Changing an antibody Fv against a ChsH2 OB-fold protein

Our target is the ChsH2 C-terminal OB-fold domain-containing protein from Clostridiaceae: MNKKGEIFTYTIINVASEEFQDKVPYMVAVVKQGENKIFTRIDNYEEGKEVKIGMEVEFSRIDENGSKLYKFI

We start from this antibody Fv, with its heavy and light chains each numbered sequentially: VH: QVQLQQPGAELVKPGASVKVSCKASGYDITFSYLYWVKQRPGQGLEWIGRIIAVIDETNYNQKFKGKATLTVDKSSSTAYMQLSSLTSEDSAVYYCAISGLPGTQNLRYWGQGTSVTVSS VL: DIVMTQSQKFMSTSVGDRVSVTCKASQNIGSLLAWYQQKPGQSPKALIYSAKKRYSGVPDRFTGSGSGTDFTLTISNVQSEDLAEYFCQQALSLPLTFGAGTKLELK

Computed backbone of the complex, before any changes:
Amino acid sequence: MNKKGEIFTYTIINVASEEFQDKVPYMVAVVKQGENKIFTRIDNYEEGKEVKIGMEVEFSRIDENGSKLYKFI
Amino acid sequence: QVQLQQPGAELVKPGASVKVSCKASGYDITFSYLYWVKQRPGQGLEWIGRIIAVIDETNYNQKFKGKATLTVDKSSSTAYMQLSSLTSEDSAVYYCAISGLPGTQNLRYWGQGTSVTVSS
Amino acid sequence: DIVMTQSQKFMSTSVGDRVSVTCKASQNIGSLLAWYQQKPGQSPKALIYSAKKRYSGVPDRFTGSGSGTDFTLTISNVQSEDLAEYFCQQALSLPLTFGAGTKLELK
Repeated sequence: MNKKGEIFTYTIINVASEEFQDKVPYMVAVVKQGENKIFTRIDNYEEGKEVKIGMEVEFSRIDENGSKLYKFI
Repeated sequence: QVQLQQPGAELVKPGASVKVSCKASGYDITFSYLYWVKQRPGQGLEWIGRIIAVIDETNYNQKFKGKATLTVDKSSSTAYMQLSSLTSEDSAVYYCAISGLPGTQNLRYWGQGTSVTVSS
Repeated sequence: DIVMTQSQKFMSTSVGDRVSVTCKASQNIGSLLAWYQQKPGQSPKALIYSAKKRYSGVPDRFTGSGSGTDFTLTISNVQSEDLAEYFCQQALSLPLTFGAGTKLELK
């Protein structure tokens, strides 16, 4: 498995549960890596960024909640 | 607010199957990590499996492979767990639960539970 | 599989006391531990995630601590509504596993 993938589908979360409201807006995406799909958050999304299906992403980090995050290259 | 609605009780015969529903409101079930948990009277909590509908991924506790089948109907925002070949050991309360943040495995929101009773 | 051990099945307490519920993981899980409260006839209620973080609406008398393998849920100034069963759960890897529970009872 390589670290790179591409955005297959996504959504932008603008309203979150109370404990995560300070993280909005955030992006969740299906990342495609060859035949594999991963559903996770995109770490370096910023409000107003234009996002398109097919954009390249790579593994970013494991956050404090244990999630494997990806980021735009 | 996020709510997971389950039927309160299911009475079923040995050898039959039951399909337990979990209807989500206030949360997009397609983009969730949705979990099923078993609790027998006087016993602890046991994870059955997880379904991530948007990528068609299911993961089962090995103890429940062949017993439980997890599905999601995205159009009705309803998750289902089918239990097959029922025995008295399957009599329990079954919960659905979802995490509050995709990618985490904390069970933030819980259904009310469905009491399945296997009786002849 | 990661085994979660809650060595105390029952704990007796009085209103106003400070009580600590312990949980031990069979391997290092970092801070990926959750705590749940369950009252008779009810579903579990999420209290703590990431070992130390309270969910919204959880009273600040509930404090999670620990990392690695040893974790504690501390309830300061115990109230009658806190008399319940408490479960820990590791959130690191599948299969997800729970402690067997600790029931907090009135002396």

Every structure here, and the effect of every change, is inferred from a model's predictions rather than measured.

We begin with heavy L101→T and light Y49→K. Their predicted effect on binding is unfavorable. In the starting design, heavy L101, in CDR-H3, lies against target F20, Y26 and R41, while light Y49, a framework residue, meets that same F20. After the changes, the model cannot place the binder reliably. Both remove hydrophobic surface from an aromatic patch, which may explain the loss, though we cannot divide the blame. The starting design remains our incumbent, the best so far.

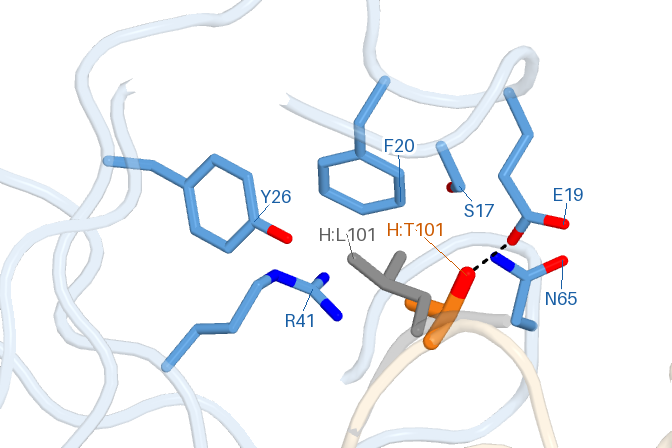
Heavy L101→T is shown with the old side chain in gray, the new one in orange, and target residues including F20, Y26 and R41 in blue. In every panel, a dashed line is a polar contact in that particular model; some don't hold up in repeat predictions, and the text doesn't count them.

Next come heavy F31→I and heavy G103→A. Per the model, binding moves neither up nor down. In CDR-H1, isoleucine meets target F39 as phenylalanine did. In CDR-H3, alanine keeps the backbone hydrogen bond to target S67 and adds contact with T40, while heavy Y33 stops leaning on target F39. So there seems to be room for a side chain at heavy 103, but we keep the incumbent.

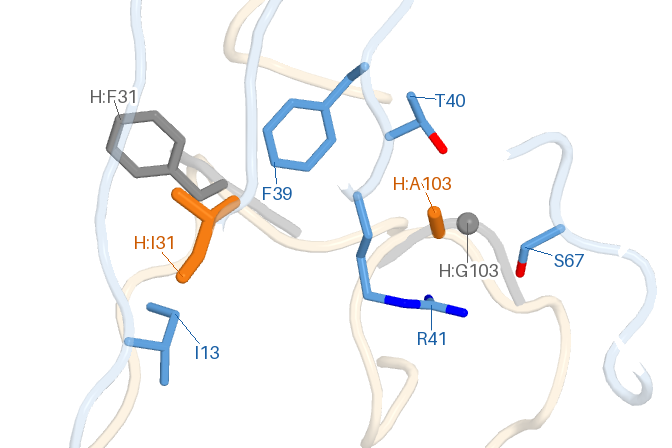
Here are heavy G103→A and F31→I, with target I13, F39, T40, R41 and S67.

Now we turn to CDR-L2, with light Y55→F and light S56→Y. This variant is predicted to keep its affinity. Phenylalanine still rests against target E19, suggesting that the tyrosine hydroxyl contributes little. The new tyrosine at light 56 stays against target E18 but gives up serine's hydrogen bond, apparently at little cost. Neither change is carried forward.

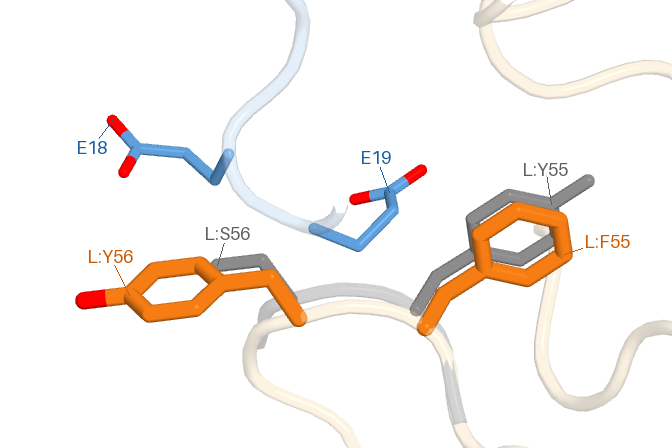
Light S56→Y and Y55→F appear beside target E18 and E19.

Under heavy R108→D and light K53→N, computed binding is essentially unaffected. Notice what disappears: the salt bridge from heavy R108 to target E19, and the one from light K53 to target E64. The aspartate only grazes target F20, and the asparagine finds no lasting partner, although heavy L101 picks up target K23. Exposed salt bridges often contribute little because water competes for the charges, and that may apply here. The incumbent stays.

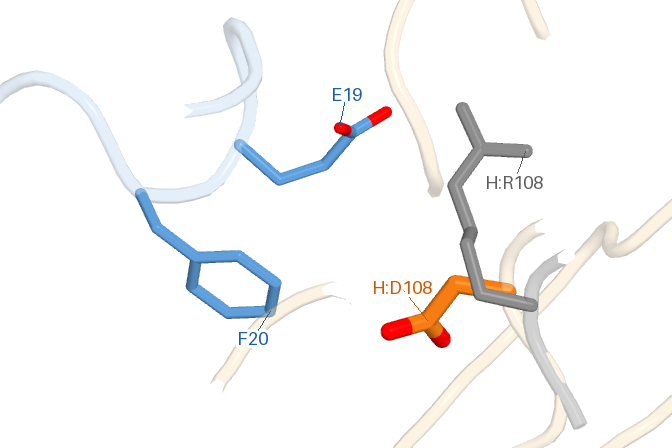
This is heavy R108→D, with target E19 and F20.

If the binder takes heavy Y33→G and light S31→D, the complex is expected to form less readily. Heavy Y33, in CDR-H1, lies against target F39 and hydrogen-bonds to its backbone, and glycine has no side chain for either job. Light S31 only skims target E64, but an aspartate there could repel it. Both explanations are inferences, since the model settles on no trustworthy arrangement. We drop the pair.

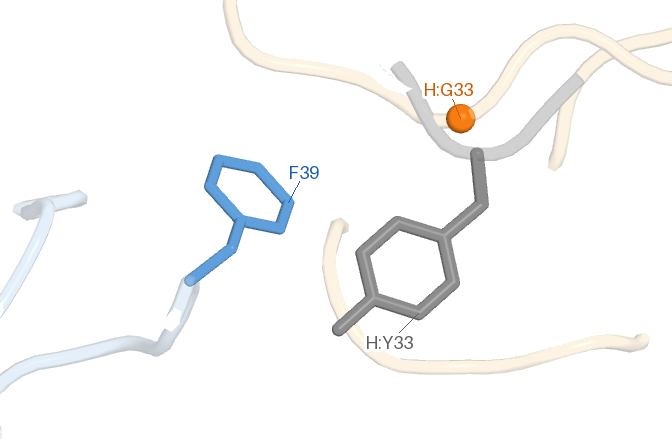
Heavy Y33→G is drawn with target F39.

The next step pairs heavy G100→T with heavy Y109→R, both in CDR-H3. The predicted effect on binding is neutral. Threonine brushes target S17, E19 and F20, hardly more than glycine did, and arginine loses the tyrosine's faint contact with target S17. Little is made and little is broken, and the incumbent stands.

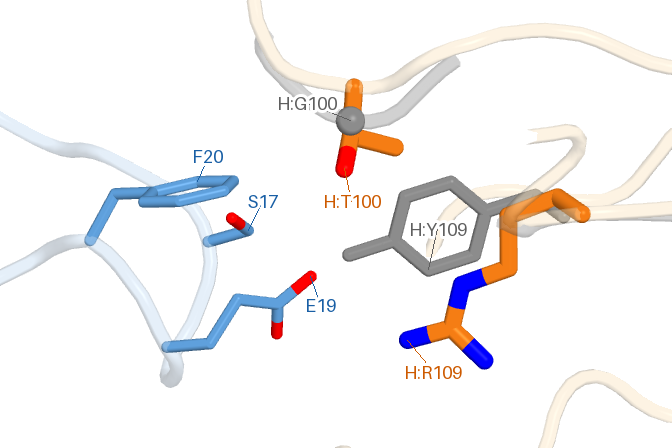
We see heavy G100→T and Y109→R with target S17, E19 and F20.

Take heavy G103→E with light S50→D. Modelled binding moves downward from the incumbent. Beforehand, the backbone of heavy G103 bonds to target S67, and light S50, in CDR-L2, bonds to target N65 and the backbone of E64. Afterward we have no dependable structure to inspect. Adding negative charges near an already acidic target loop is a plausible cause, and we keep neither change.

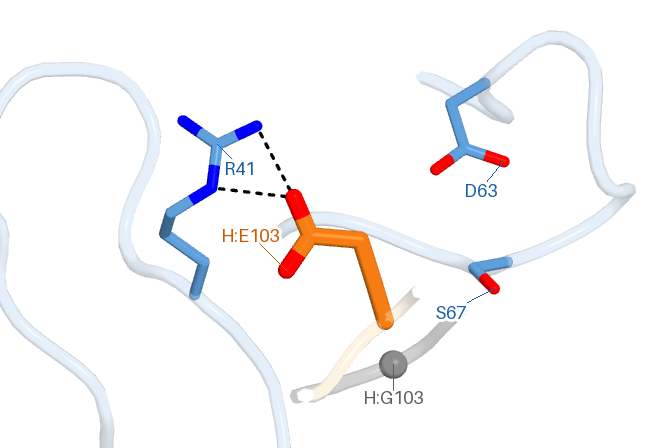
Heavy G103→E is shown among target R41, D63 and S67.

Now consider heavy F31→W with heavy Y109→F. This variant gains predicted affinity. Where phenylalanine at heavy 31 met target F39, tryptophan spreads across T9, Y10, T11, V28 and F39, all in the target's strands. Its broad indole seems well suited to covering that surface. But heavy F109 also settles more closely against target S17, and heavy L101 reaches target K23, so the credit belongs to the pair of changes. This becomes our incumbent.

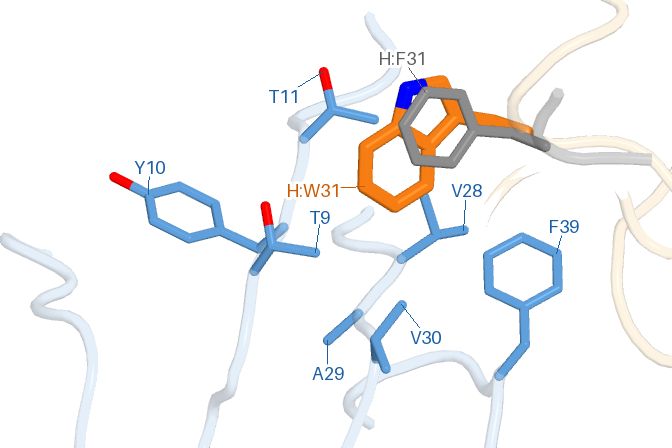
Here is heavy F31→W, with target residues including T9, Y10, T11, V28 and F39.

Under heavy Y33→H and heavy I55→F, predicted binding is worse. Histidine keeps the contact with target F39, and phenylalanine, in CDR-H2, extends from target V30 to K37 and F39 as well. These contacts do not explain the decline, and they remind us that touching more of the target need not help. We stay with the incumbent.

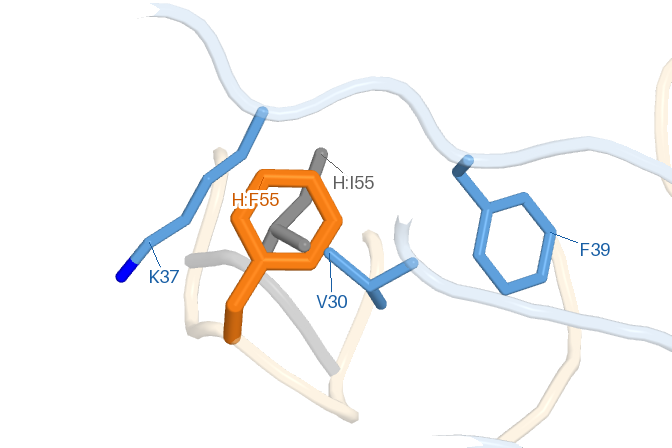
Heavy I55→F appears with target V30, K37 and F39.

If we make heavy Y33→S, light S50→K and light Y55→W, the complex is predicted to form less readily. The lysine trades a hydrogen bond to target N65 for a salt bridge with E64, and the tryptophan reaches target F20 as well as E19. Against that, the small serine hardly reaches target F39, and contacts slip elsewhere, including heavy L101 with target K23 and light L32 with target G66. The losses may outweigh the gains, and we discard all three changes.

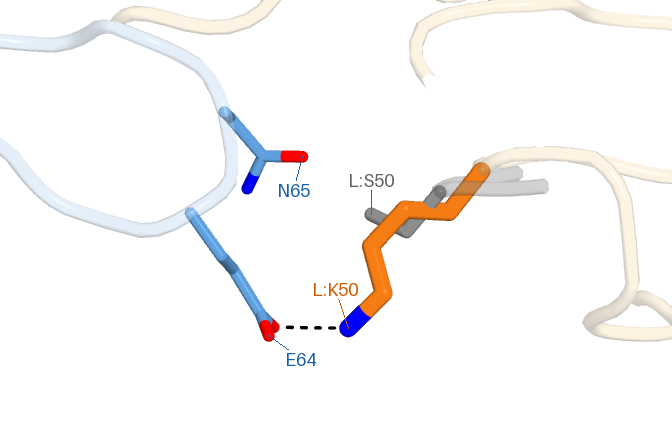
This is light S50→K beside target E64 and N65.

Next we combine heavy G100→D, heavy R108→F and light S50→D. The computed effect on binding is unfavorable. Heavy D100 meets target F20, a poor partner for a negative charge, and heavy F108 rests against target S17, with the salt bridge to E19 gone. Light D50 loses the hydrogen bond to target N65 and sits close to the like charge of E64. Repulsion is a reasonable suspect, although this step does not isolate it. The incumbent holds.

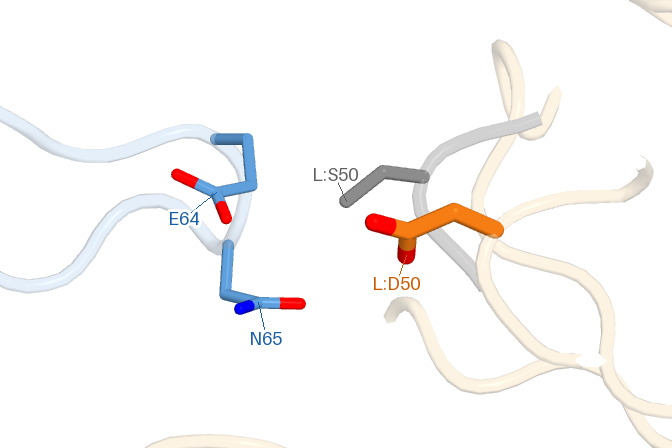
Light S50→D is drawn with target E64 and N65.

With heavy I52→Q, heavy L101→F and light S56→Y, the model has binding staying about level. Glutamine, in CDR-H2, still meets target F39, and phenylalanine keeps leucine's target partners, F20, K23, Y26 and R41. Light Y56 exchanges the hydrogen bond to target E18 for one from its own backbone to E19, while heavy V54 and P102 lose touch with target F39. These positions seem to tolerate some variety, but we carry nothing forward.

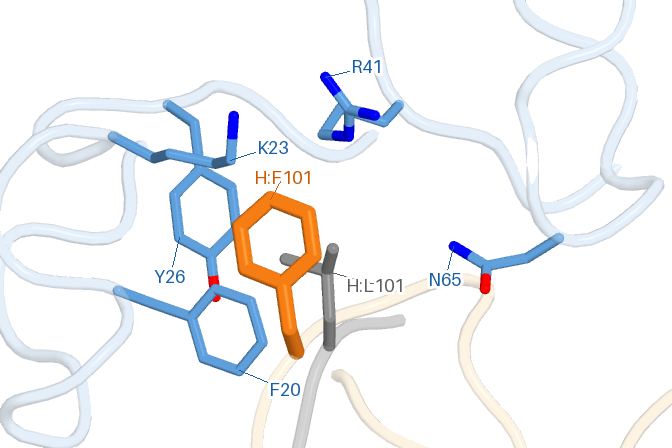
We see heavy L101→F with target F20, K23, Y26, R41 and N65.

The variant with heavy I55→Q, heavy G100→L and light L32→F loses a great deal of predicted affinity. In the incumbent, heavy I55 touches target V30, heavy G100 skims target S17, F20 and Y26, and light L32, in CDR-L1, sits against target N65 and G66. The variant cannot be placed with confidence. A polar amide beside valine could be costly, as could added bulk against the target's loops, but we cannot separate these possibilities here. We return to the incumbent.

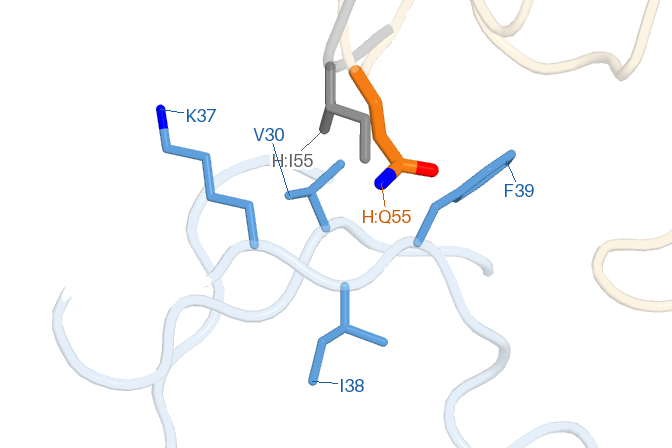
Heavy I55→Q is shown with target V30, K37, I38 and F39.

Under heavy I52→L, heavy I55→L and heavy T104→S, modelled binding is better. Heavy L52 keeps target F39, and heavy L55 adds target K37 to V30. In CDR-H3, serine retains the backbone hydrogen bond to target S67 but lets go of N65, and heavy Y33 loses contact with target F39. Perhaps leucine, which branches farther from the backbone, fits these strands more comfortably, though such modest shifts only partly explain the gain. All three changes enter the incumbent.

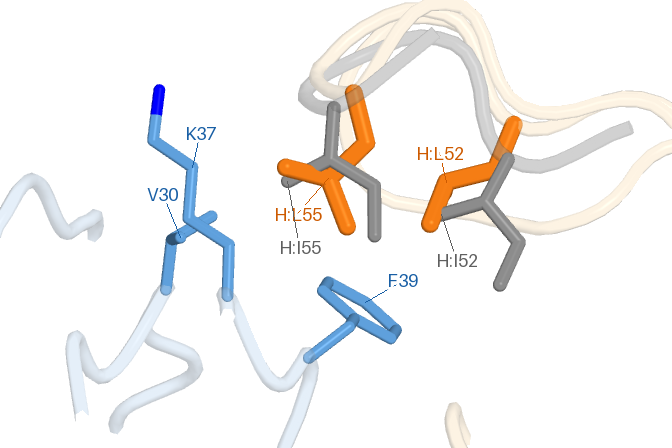
Here are heavy I55→L and I52→L, with target V30, K37 and F39.

If that binder takes heavy L55→W and light S56→K, the complex is expected to form less readily. Tryptophan keeps target K37 but loses V30, and its neighbor heavy V54 comes away from target V30 and F39. The lysine, meanwhile, stays against target E18 and makes hydrogen bonds to E18 and E19. That points, tentatively, to a ring too large for its place in CDR-H2. The incumbent is unchanged.

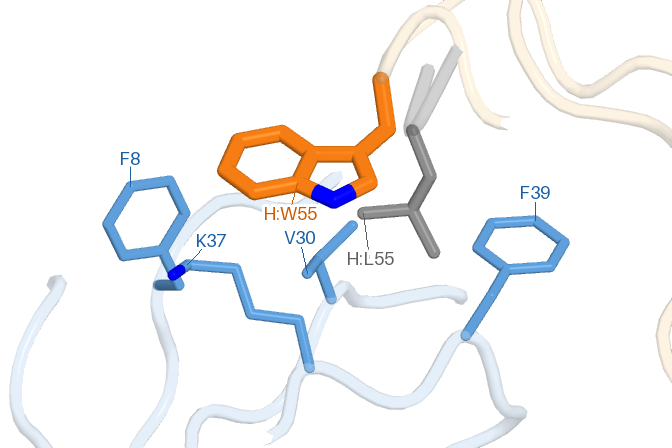
Heavy L55→W appears among target F8, V30, K37 and F39.

Now take heavy G100→L and heavy G103→Q. Their predicted effect on binding is favorable. Leucine lies against target S17, which glycine only brushed. At heavy 103, the backbone bond to target S67 gives way to a glutamine that rests against S67 and hydrogen-bonds to the target backbone at F39 and K68, a job that suits a long, neutral amide. Heavy Y33 regains target F39 and heavy Y27 gains V15, while heavy L101 leaves target K23 and R41 and picks up S17. Recall that heavy G100→L also featured in a large predicted loss, so its companions evidently matter. We keep both changes.

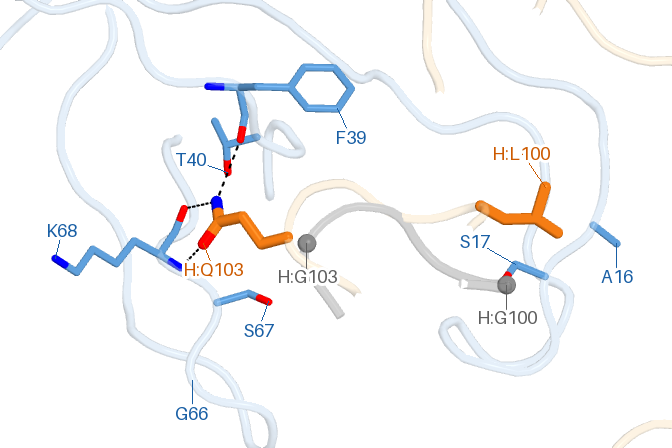
Heavy G103→Q and G100→L are drawn with target residues including S17, F39, S67 and K68.

That incumbent is our best design overall, with a confidently modelled interface and far better predicted binding than the start. It carries heavy F31→W, I52→L, I55→L, G100→L, G103→Q, T104→S and Y109→F, with the light chain unchanged.

Here is its sequence: VH: QVQLQQPGAELVKPGASVKVSCKASGYDITWSYLYWVKQRPGQGLEWIGRILAVLDETNYNQKFKGKATLTVDKSSSTAYMQLSSLTSEDSAVYYCAISLLPQSQNLRFWGQGTSVTVSS VL: DIVMTQSQKFMSTSVGDRVSVTCKASQNIGSLLAWYQQKPGQSPKALIYSAKKRYSGVPDRFTGSGSGTDFTLTISNVQSEDLAEYFCQQALSLPLTFGAGTKLELK

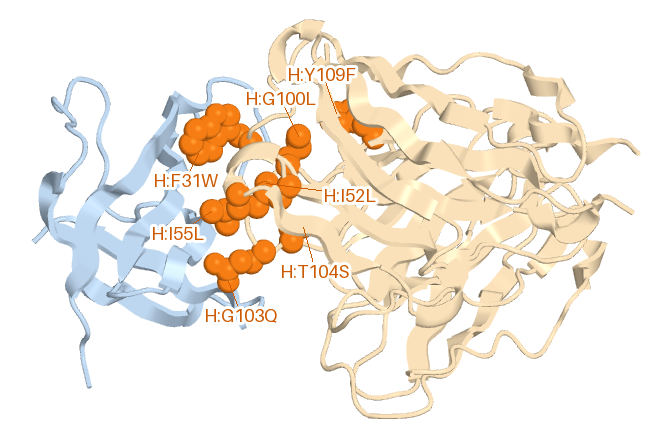
The whole final complex shows the target in pale blue, the binder in pale orange, and the side chains that differ from the start as orange spheres.

So what does this target want? The predictions favor hydrophobic cover over its strands around V28, V30 and F39: a broad tryptophan at heavy 31, tyrosine at heavy 33, and aliphatic side chains at heavy 52, 54 and 55, alongside heavy P102. In CDR-H3, they favor leucine or phenylalanine at heavy 101 against target F20 and Y26, and leucine at heavy 100 together with a glutamine at heavy 103 that reaches the target backbone. On the light chain, they favor keeping Y49 by the loop around target E19, and a small, neutral serine at 50 by target N65.

They disfavor combinations that shrink heavy 33, put an aromatic ring or a polar amide at heavy 55, or place an acid at heavy 103 or either charge at light 50. Since the changes always come in groups, each preference is an inference. Taken together, the predictions favor well-fitted hydrophobic side chains and neutral hydrogen bonds over salt bridges.